# Side-chain swaps in a minibinder against a methyltransferase DNA-binding domain protein

The target was a bacterial methylated-DNA-[protein]-cysteine S-methyltransferase DNA binding domain-containing protein.

Target sequence: MSIESSPVPLNKTARIEAIIALIPAGRVVSYGQVADLAGLPGRARLVGKVLRETDKVLPWHRVLGAAGTISLPKGSPSFAEQTGRLQREGVVVIGGRVRMKEWQWQPDLAELLFLLPF

Starting 74-residue minibinder: SVRELFEEFLERFERGEVDDAYLDEFLERLDRLPFLSRKERRVYREYFEAADRSFQQKDFEAVRRIIEFVIAGA

Predicted starting complex, target first:
Amino acid sequence: MSIESSPVPLNKTARIEAIIALIPAGRVVSYGQVADLAGLPGRARLVGKVLRETDKVLPWHRVLGAAGTISLPKGSPSFAEQTGRLQREGVVVIGGRVRMKEWQWQPDLAELLFLLPF
Amino acid sequence: SVRELFEEFLERFERGEVDDAYLDEFLERLDRLPFLSRKERRVYREYFEAADRSFQQKDFEAVRRIIEFVIAGA
């Protein structure tokens, strides 16, 4: 019976969701970076799967391809939505790409880990 | 394995048996672990370095949280 709980280590999906939920407005991350911050290096594809399957409301628009690319089809409603959300947060998007050097979230790991549920 | 290495760290830490010599030894053992990709090695090294910095600052709660986080994901 698991109705009583102290903090329980997050499973891989929950780790990824928690990291994504913490991305600040006006900052972006790559799929690989989310995996790295979740302590799951090499699992960028899992991050994509989690975003496709999650029932949580997450700032998915802040997650980009490795080169800062919006991976959605150019001209699609979804591409326009991601672009628009980023622009409303002040992020410069040019040609479906964000300059990661300028906009990438760079959290301090110790501070980040205090924000995560355990 | 990386999990076993960090589990040893936590056990020694809880017994008050972590010092600068152990921290140096840990890094050498981490660098020599087989079967880690270059990215995996870099990420685990970054977590160790964060734990080391926290230890030097006597922020022992942070040390515990970092090590436990790595163990749970490894």
């Amino acid at each position: 019976m698991s109705i009583e709980s102290s903090p329980v280590p997050l499973n891989k999906t929950a780790r990824i969701e928690a990291i994504i939920a913490l991305i600040p407005a006006g900052r972006v991350v790559s799929y690989g970076q989310v995996a790295d911050l979740a302590g799951l290096p090499g699992r960028a594809r899992l991050v994509g799967k989690v975003l496709r399957e999650t029932d949580k409301v997450l700032p998915w628009h802040r997650v980009l391809g490795a080169a800062g690319t919006i991976s959605l089809p150019k001209g699609s409603p979804s591409f326009a939505e991601q672009t628009g959300r980023l622009q409303r947060e002040g992020v410069v998007v040019i040609g479906g790409r964000v300059r990661m050097k300028e906009w990438q979230w760079q959290p301090d790991l110790a501070e980040l880990l205090f924000l995560l549920p355990f | 394995s990386v999990r076993e290495l960090f589990e040893e760290f936590l056990e020694r830490f809880e017994r008050g048996e972590v010092d600068d010599a152990y921290l140096d030894e840990f890094l050498e053992r981490l660098d020599r672990l087989p079967f880690l990709s270059r990215k995996e090695r870099r990420v685990y090294r970054e977590y160790f370095e964060a734990a080391d910095r926290s230890f030097q600052q006597k922020d022992f709660e942070a040390v515990r949280r970092i090590i436990e986080f790595v163990i749970a994901g490894a």

The site comprised the target's Asp36 to Pro41 stretch, its Arg15, and its hydrophobic C-terminal residues Leu109, Leu113, Phe114, Leu116 and Phe118. Binder helix 3 lay across Asp36, Pro41 and Leu109, while helix 4 faced Arg15 and the end of the chain.

All structures were computed rather than measured, so every effect on binding is a prediction. Each mutant was built on and compared with the best design so far, called the reference.

## 1. V43Y

For V43Y, the model expected binding to hold. Tyrosine packed against target Asp36 and Pro41, as valine had. Elsewhere, binder Glu46 and Arg65 gained contacts, while Lys39 lost its salt bridge and Glu40 and Tyr44 left target Pro41. These changes may have cancelled out, and the starting design remained the reference.

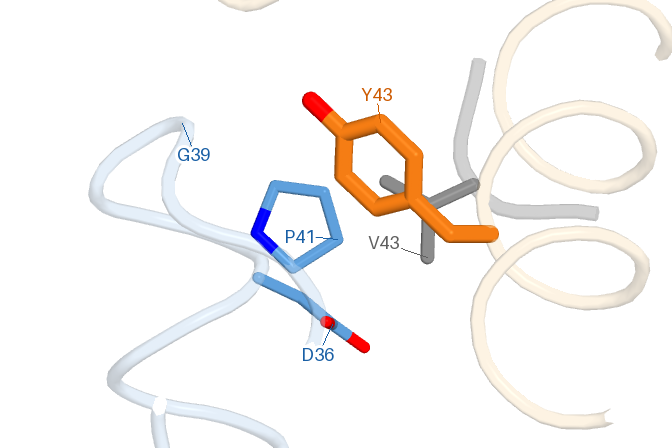
V43Y beside target Asp36, Gly39 and Pro41, with the old side chain gray, the new one orange and target residues blue. These views use one predicted model apiece and draw its polar contacts as dashes; only those that persist from model to model count as bonds in the text.

## 2. V43I+F69I

V43I+F69I probably impaired binding, according to the model, and was dropped. Binder Val43 had rested on target Asp36 and Pro41, and binder Phe69 on target Arg15, Ala38, Leu113 and Leu116. The mutant could not be placed reliably. Isoleucine may have been too small to replace the ring, but neither swap was isolated.

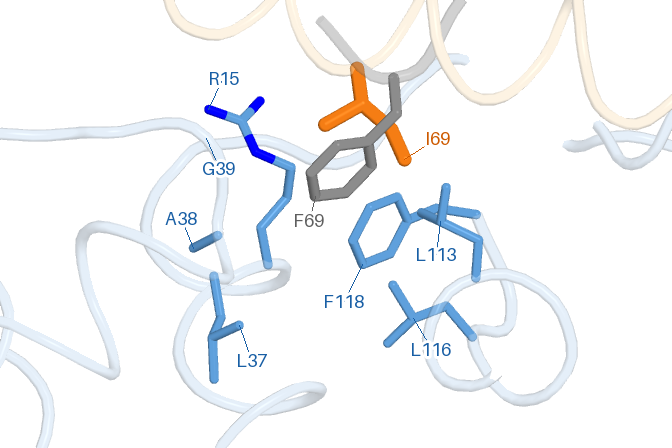
F69I among target Arg15, Ala38, Leu113 and Leu116.

## 3. Y47R

In the computational screen, Y47R was predicted to weaken binding. Binder Tyr47 had packed against target Leu109 and hydrogen-bonded to the backbone of Asp36 and Leu37. No dependable arrangement emerged for arginine, whose flexible, charged side chain plausibly made a poor substitute for a ring beside leucine. Tyrosine stayed.

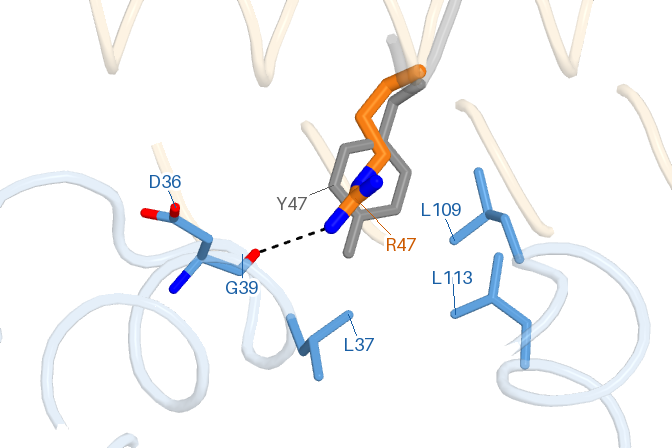
Y47R near target Asp36, Leu37 and Leu109.

## 4. E46R+R65K

E46R+R65K, placed in the reference, shifted predicted binding favorably, and both swaps were carried forward. Binder position 46 only grazed target Leu109 before and after. Binder Arg65 had hydrogen-bonded to the backbone of target Leu113 and Leu116 and leaned on Phe114 and Phe118. Lysine instead lay along Leu113 and Phe114 and bonded to the Phe118 backbone. It may have fitted the target's tail better, though the gain could not be assigned to either swap alone.

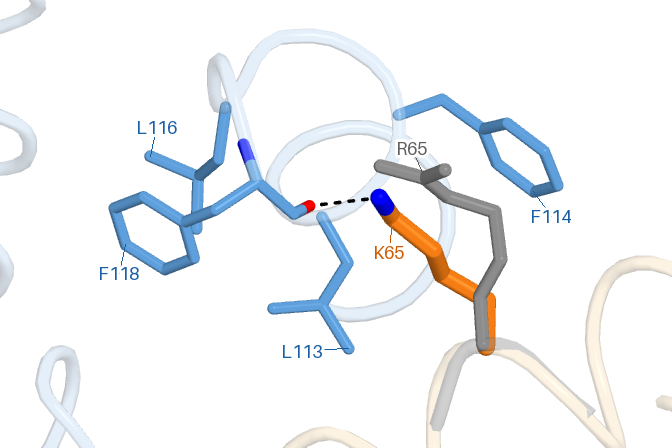
R65K beside target Leu113, Phe114, Leu116 and Phe118.

## 5. E40W+K65R

The computed outcome of E40W+K65R was a large loss of binding, and the pair was discarded. Binder Glu40 had touched target Pro41, while binder Lys65 had held the target's tail. With no trustworthy model of the mutant complex, the effect of the bulky tryptophan could not be separated from the return to arginine.

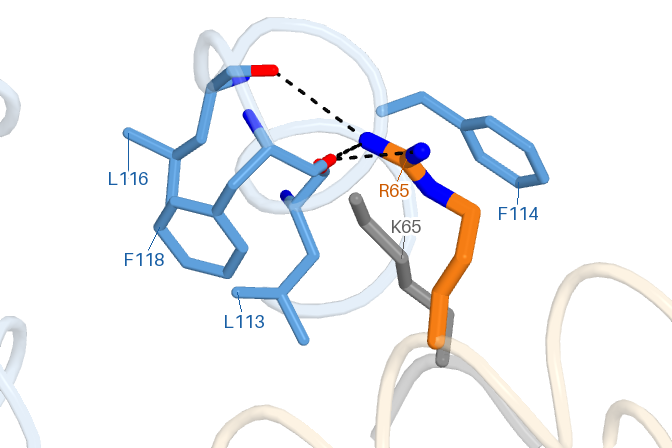
K65R beside target Leu113, Phe114, Leu116 and Phe118.

## 6. Y44A+A50D

Mutant Y44A+A50D gave a large predicted affinity loss and was not kept. Binder Tyr44 had met target Pro41, and binder Ala50 had met target Leu109. The new contacts were uncertain. Removing a ring from the proline, pressing a carboxylate against the leucine, or both could have been responsible.

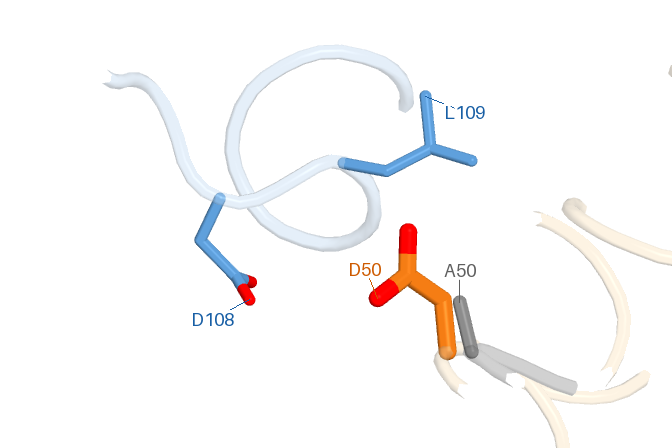
A50D near target Asp108 and Leu109.

## 7. E61K+G73Y

For E61K+G73Y, the model expected binding to fall sharply, so the reference stood. Binder Glu61 had rested on target Phe114, and binder Gly73 had skimmed target Arg15, Gly39 and Leu40. Tyrosine may have lacked room where glycine had fitted, but the mutant's placement was unresolved and the charge reversal could also have mattered.

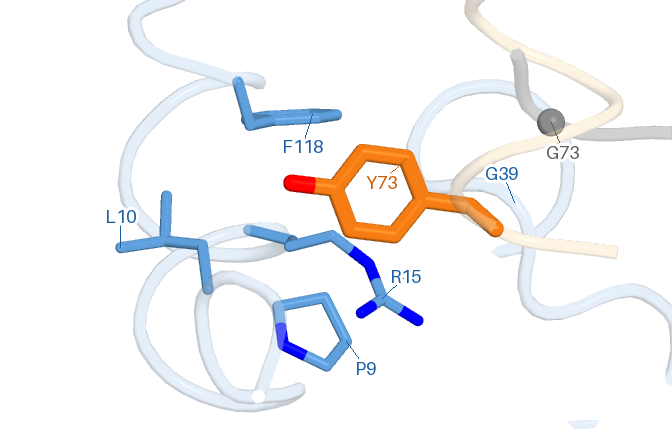
G73Y near target Pro9, Leu10, Arg15 and Gly39.

## 8. K39M

K39M probably impaired binding, as modelled, and was set aside. Binder Lys39 had formed a salt bridge with target Asp36, which methionine only brushed. Methionine is long but neutral, so the loss pointed to a need for positive charge here.

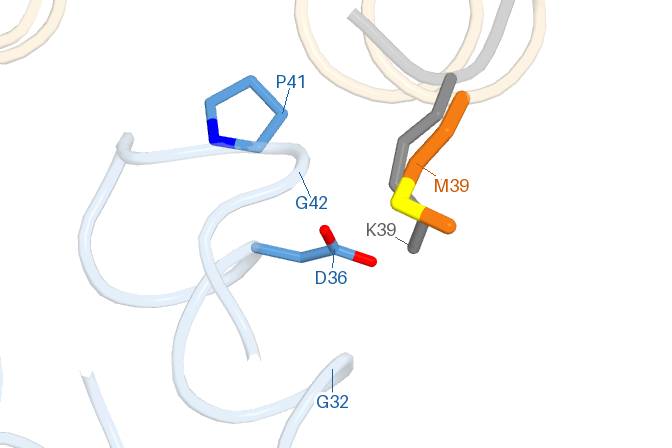
K39M near target Gly32, Asp36 and Pro41.

## 9. F69Q+A72Q

In the screen, F69Q+A72Q was predicted to weaken binding greatly and was dropped. Binder Phe69 had nestled among target Arg15, Ala38, Leu113, Leu116 and Phe118, whereas binder Ala72 had scarcely reached target Asn11 and Arg15. No reliable complex emerged. A polar amide likely suited the ring's largely hydrophobic pocket poorly, although added bulk at position 72 may have contributed.

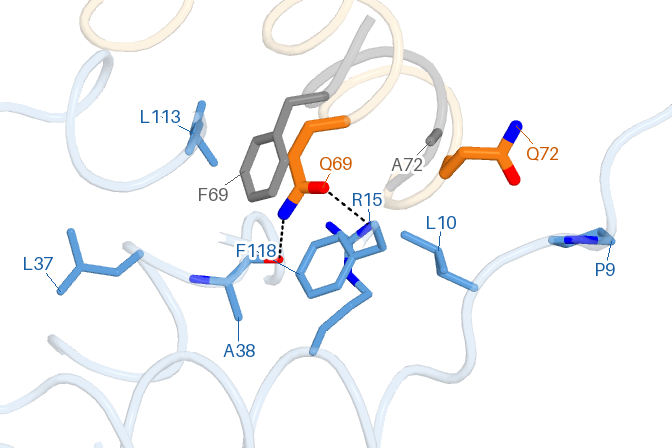
F69Q+A72Q near target Pro9, Arg15, Ala38, Leu113 and Phe118.

## 10. K39R

K39R shifted predicted binding favorably, and this mutant became the reference. Arginine kept the salt bridge to target Asp36 and added packing against Gly32. Together with K39M, this suggested that positive charge mattered and that arginine's longer reach and broad guanidinium group presented it better.

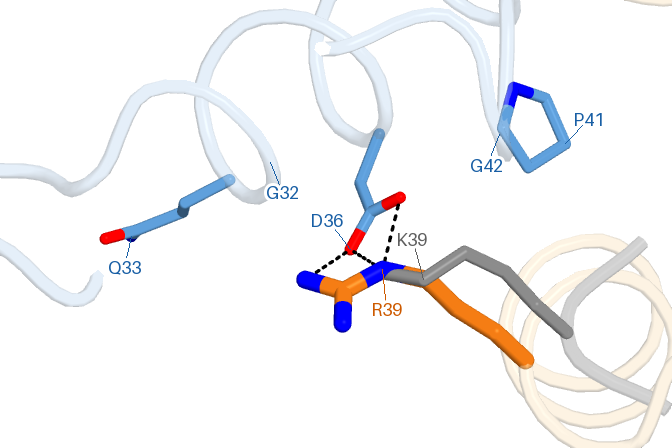
K39R near target Gly32, Gln33 and Asp36.

## 11. R46M

The modelled outcome of R46M was no real change in binding. In the current reference, binder Arg46 lay against target Leu109, and methionine did likewise. The contact seemed to depend on the side chain's nonpolar stretch more than its charge. Arginine was retained.

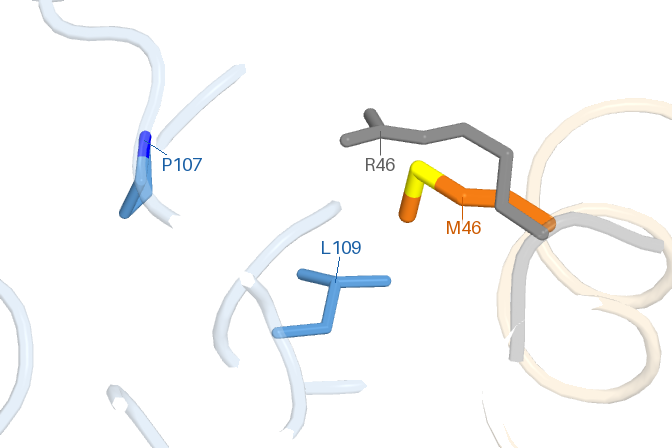
R46M beside target Pro107 and Leu109.

## 12. Y47F

Mutant Y47F gave a predicted affinity gain and became the reference. Removing the hydroxyl cost a hydrogen bond to the backbone of target Leu37, but the ring kept its contact with Leu109 and also settled against Gly39. The bond may not have repaid the cost of stripping water from the hydroxyl. With Y47R, this suggested a preference for a nonpolar ring.

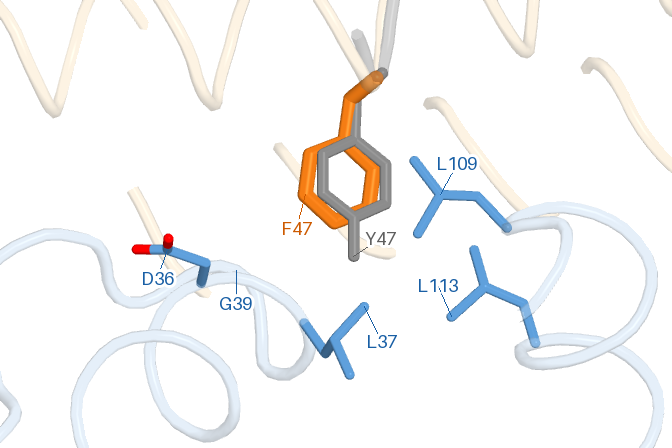
Y47F near target Leu37, Gly39 and Leu109.

## 13. E40I

For E40I, the model expected binding to hold, and glutamate stayed. Both side chains rested against target Pro41. The negative charge therefore seemed dispensable, while extra hydrophobicity brought no evident benefit.

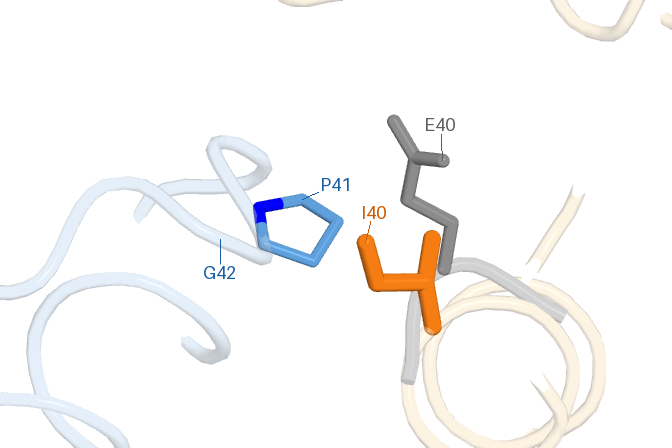
E40I beside target Pro41 and Gly42.

## 14. F69V

F69V probably impaired binding severely, by the model's estimate, and was rejected. Valine kept the backbone hydrogen bond to target Arg15 and contact with Leu113 and Phe118, but lost the ring's packing against Arg15, Ala38 and Leu116. Binder Lys65 also left target Phe114, and new hydrogen bonds from binder Arg46 and Lys65 to the target backbone did not compensate. This single swap suggested that the pocket needed filling by a large side chain.

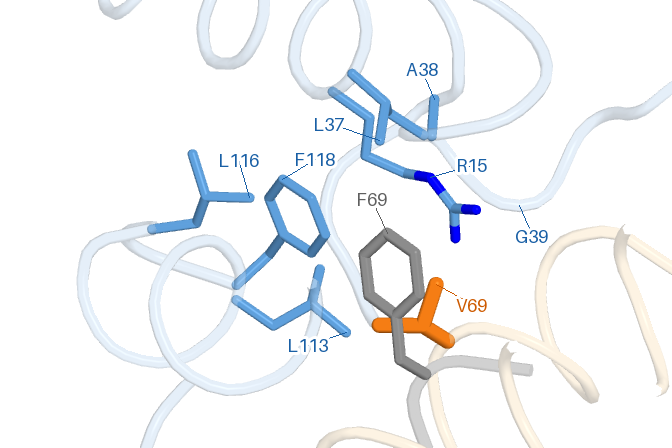
F69V among target Arg15, Ala38, Leu113, Leu116 and Phe118.

## 15. F69Y

In the screen, F69Y was predicted to leave binding about the same. Tyrosine preserved the contacts of binder Phe69 and added a hydrogen bond to the backbone of target Leu37. The shared ring appeared to do the work, with the new bond perhaps only offsetting burial of the hydroxyl. Phenylalanine stayed.

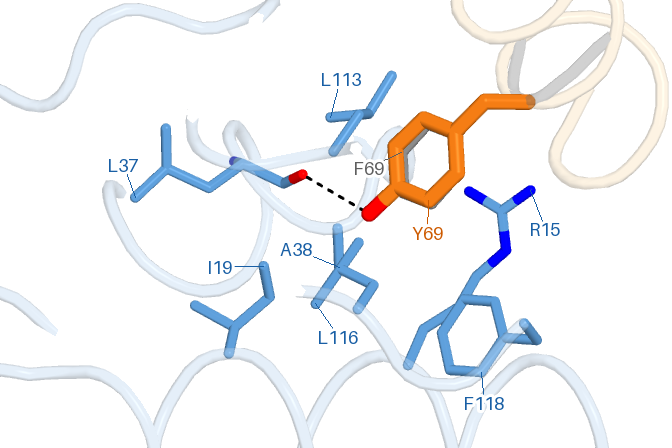
F69Y among target Arg15, Leu37, Ala38, Leu113 and Phe118.

## 16. R64G

R64G, placed in the reference, left predicted binding about where it was and was not adopted. Neither residue made lasting contact with the target, which probably explained the tolerance. Binder Arg39 picked up target Gly32 again, a contact that apparently came and went between models.

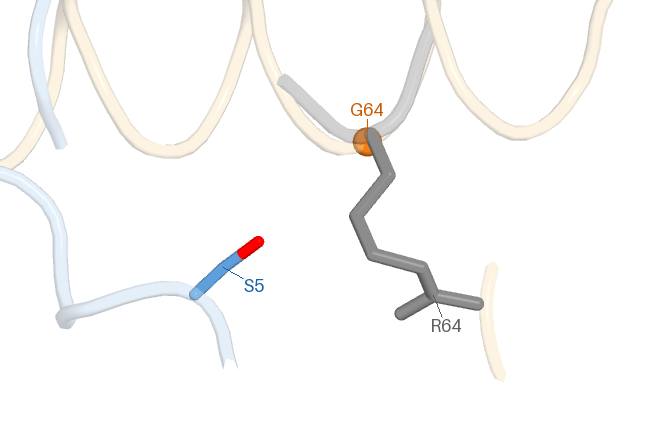
R64G with target Ser5.

## 17. K65V+I66Y

The computed outcome of K65V+I66Y was a large loss of binding, and neither swap was kept. Binder Val65 still touched target Leu113 but lacked lysine's Phe114 contact and its bond to the Phe118 backbone. Binder Tyr66 kept target Ala110 and Leu113 and reached Leu109, which binder Ala50 no longer touched. Despite some new packing elsewhere, a looser hold on the tail or crowding by tyrosine could have explained the loss.

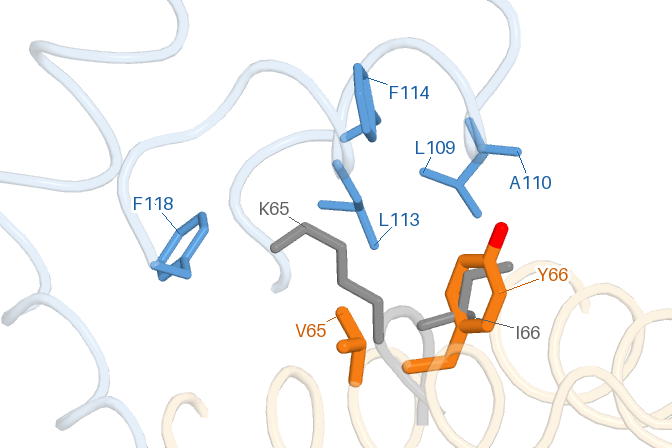
K65V+I66Y near target Leu109, Ala110, Leu113, Phe114 and Phe118.

## 18. E61A

Mutant E61A came out about level in predicted affinity, so the reference stood. Alanine gave up glutamate's contact with target Phe114, and binder Lys65 lost touch with the same ring. Packing against Phe114 thus appeared to contribute little.

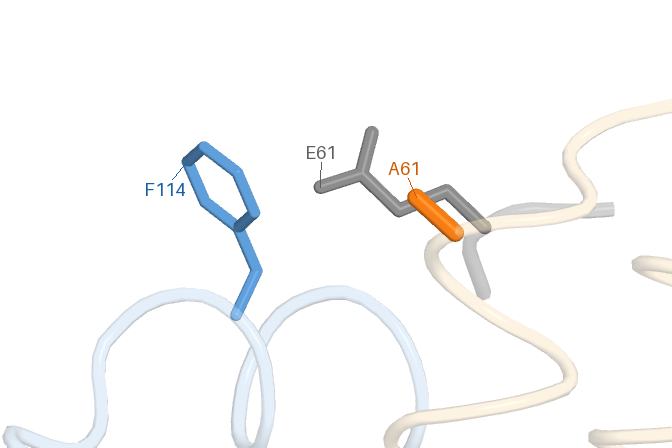
E61A beside target Phe114.

## 19. S54F+E61R

For S54F+E61R, the model expected binding to fall, and the pair was dropped. Binder Phe54 pressed on target Ala110, which serine had only grazed, and binder Arg61 kept the contact with target Phe114. Binder Arg53 gained a salt bridge to target Asp108, and binder Lys65 a bond to the target's Leu113 backbone. However, binder Ala50 and Ile66 lost target Leu109 and Ala110, respectively. That close packing may have been worth more than the additions, though neither swap was tested alone.

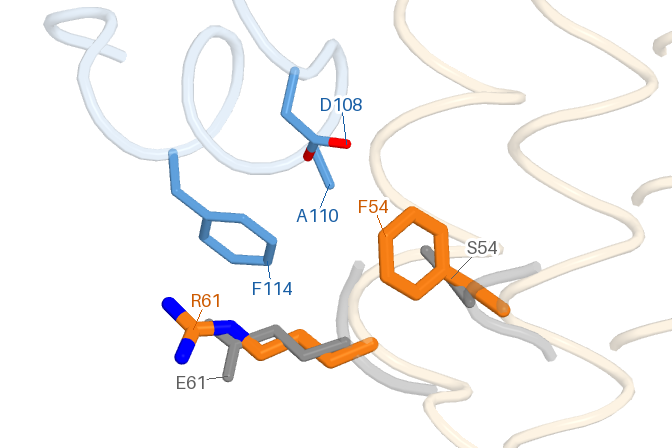
S54F+E61R near target Asp108, Ala110 and Phe114.

## Final design

The best design was mutant 12, which carried K39R+E46R+Y47F+R65K. It was predicted to bind far better than the start, and its interface was modelled with confidence.

Final sequence: SVRELFEEFLERFERGEVDDAYLDEFLERLDRLPFLSRRERRVYRRFFEAADRSFQQKDFEAVRKIIEFVIAGA

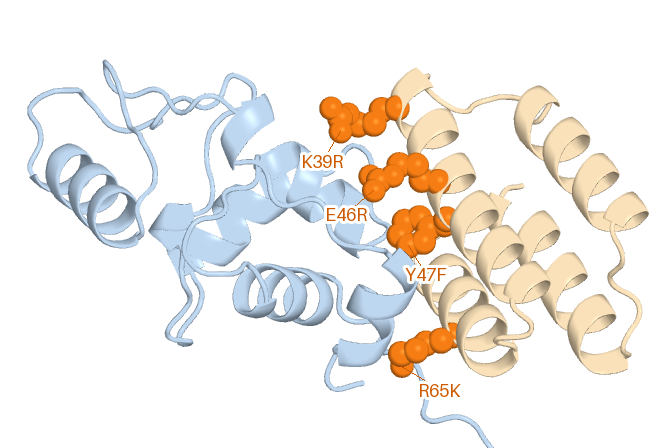
The whole final complex, with the target pale blue, the binder pale orange and side chains that differ from the start as orange spheres.

## What the predictions favored

On binder helix 4, the predictions favored an aromatic ring at position 69, either phenylalanine or tyrosine, between target Arg15, Ala38 and the hydrophobic tail. Binder Lys65 and Ile66 accompanied it against target Leu113, though the evidence for those two came only from paired swaps.

On helix 3, they favored a positive charge at position 39, preferably arginine, opposite target Asp36, and phenylalanine at 47 between target Gly39 and Leu109. Binder positions 40, 43, 46, 61 and 64 each tolerated the single swap tried there without improving.

The predictions argued against a small side chain at binder position 69, a neutral one at 39 and arginine at 47. Paired swaps also cast doubt on bulk at 40, 54, 66, 72 and 73, charge at 50 and truncation of Tyr44. Extra hydrogen bonds did not reliably help, and the favored binder combined well-fitted nonpolar packing with a salt bridge to target Asp36.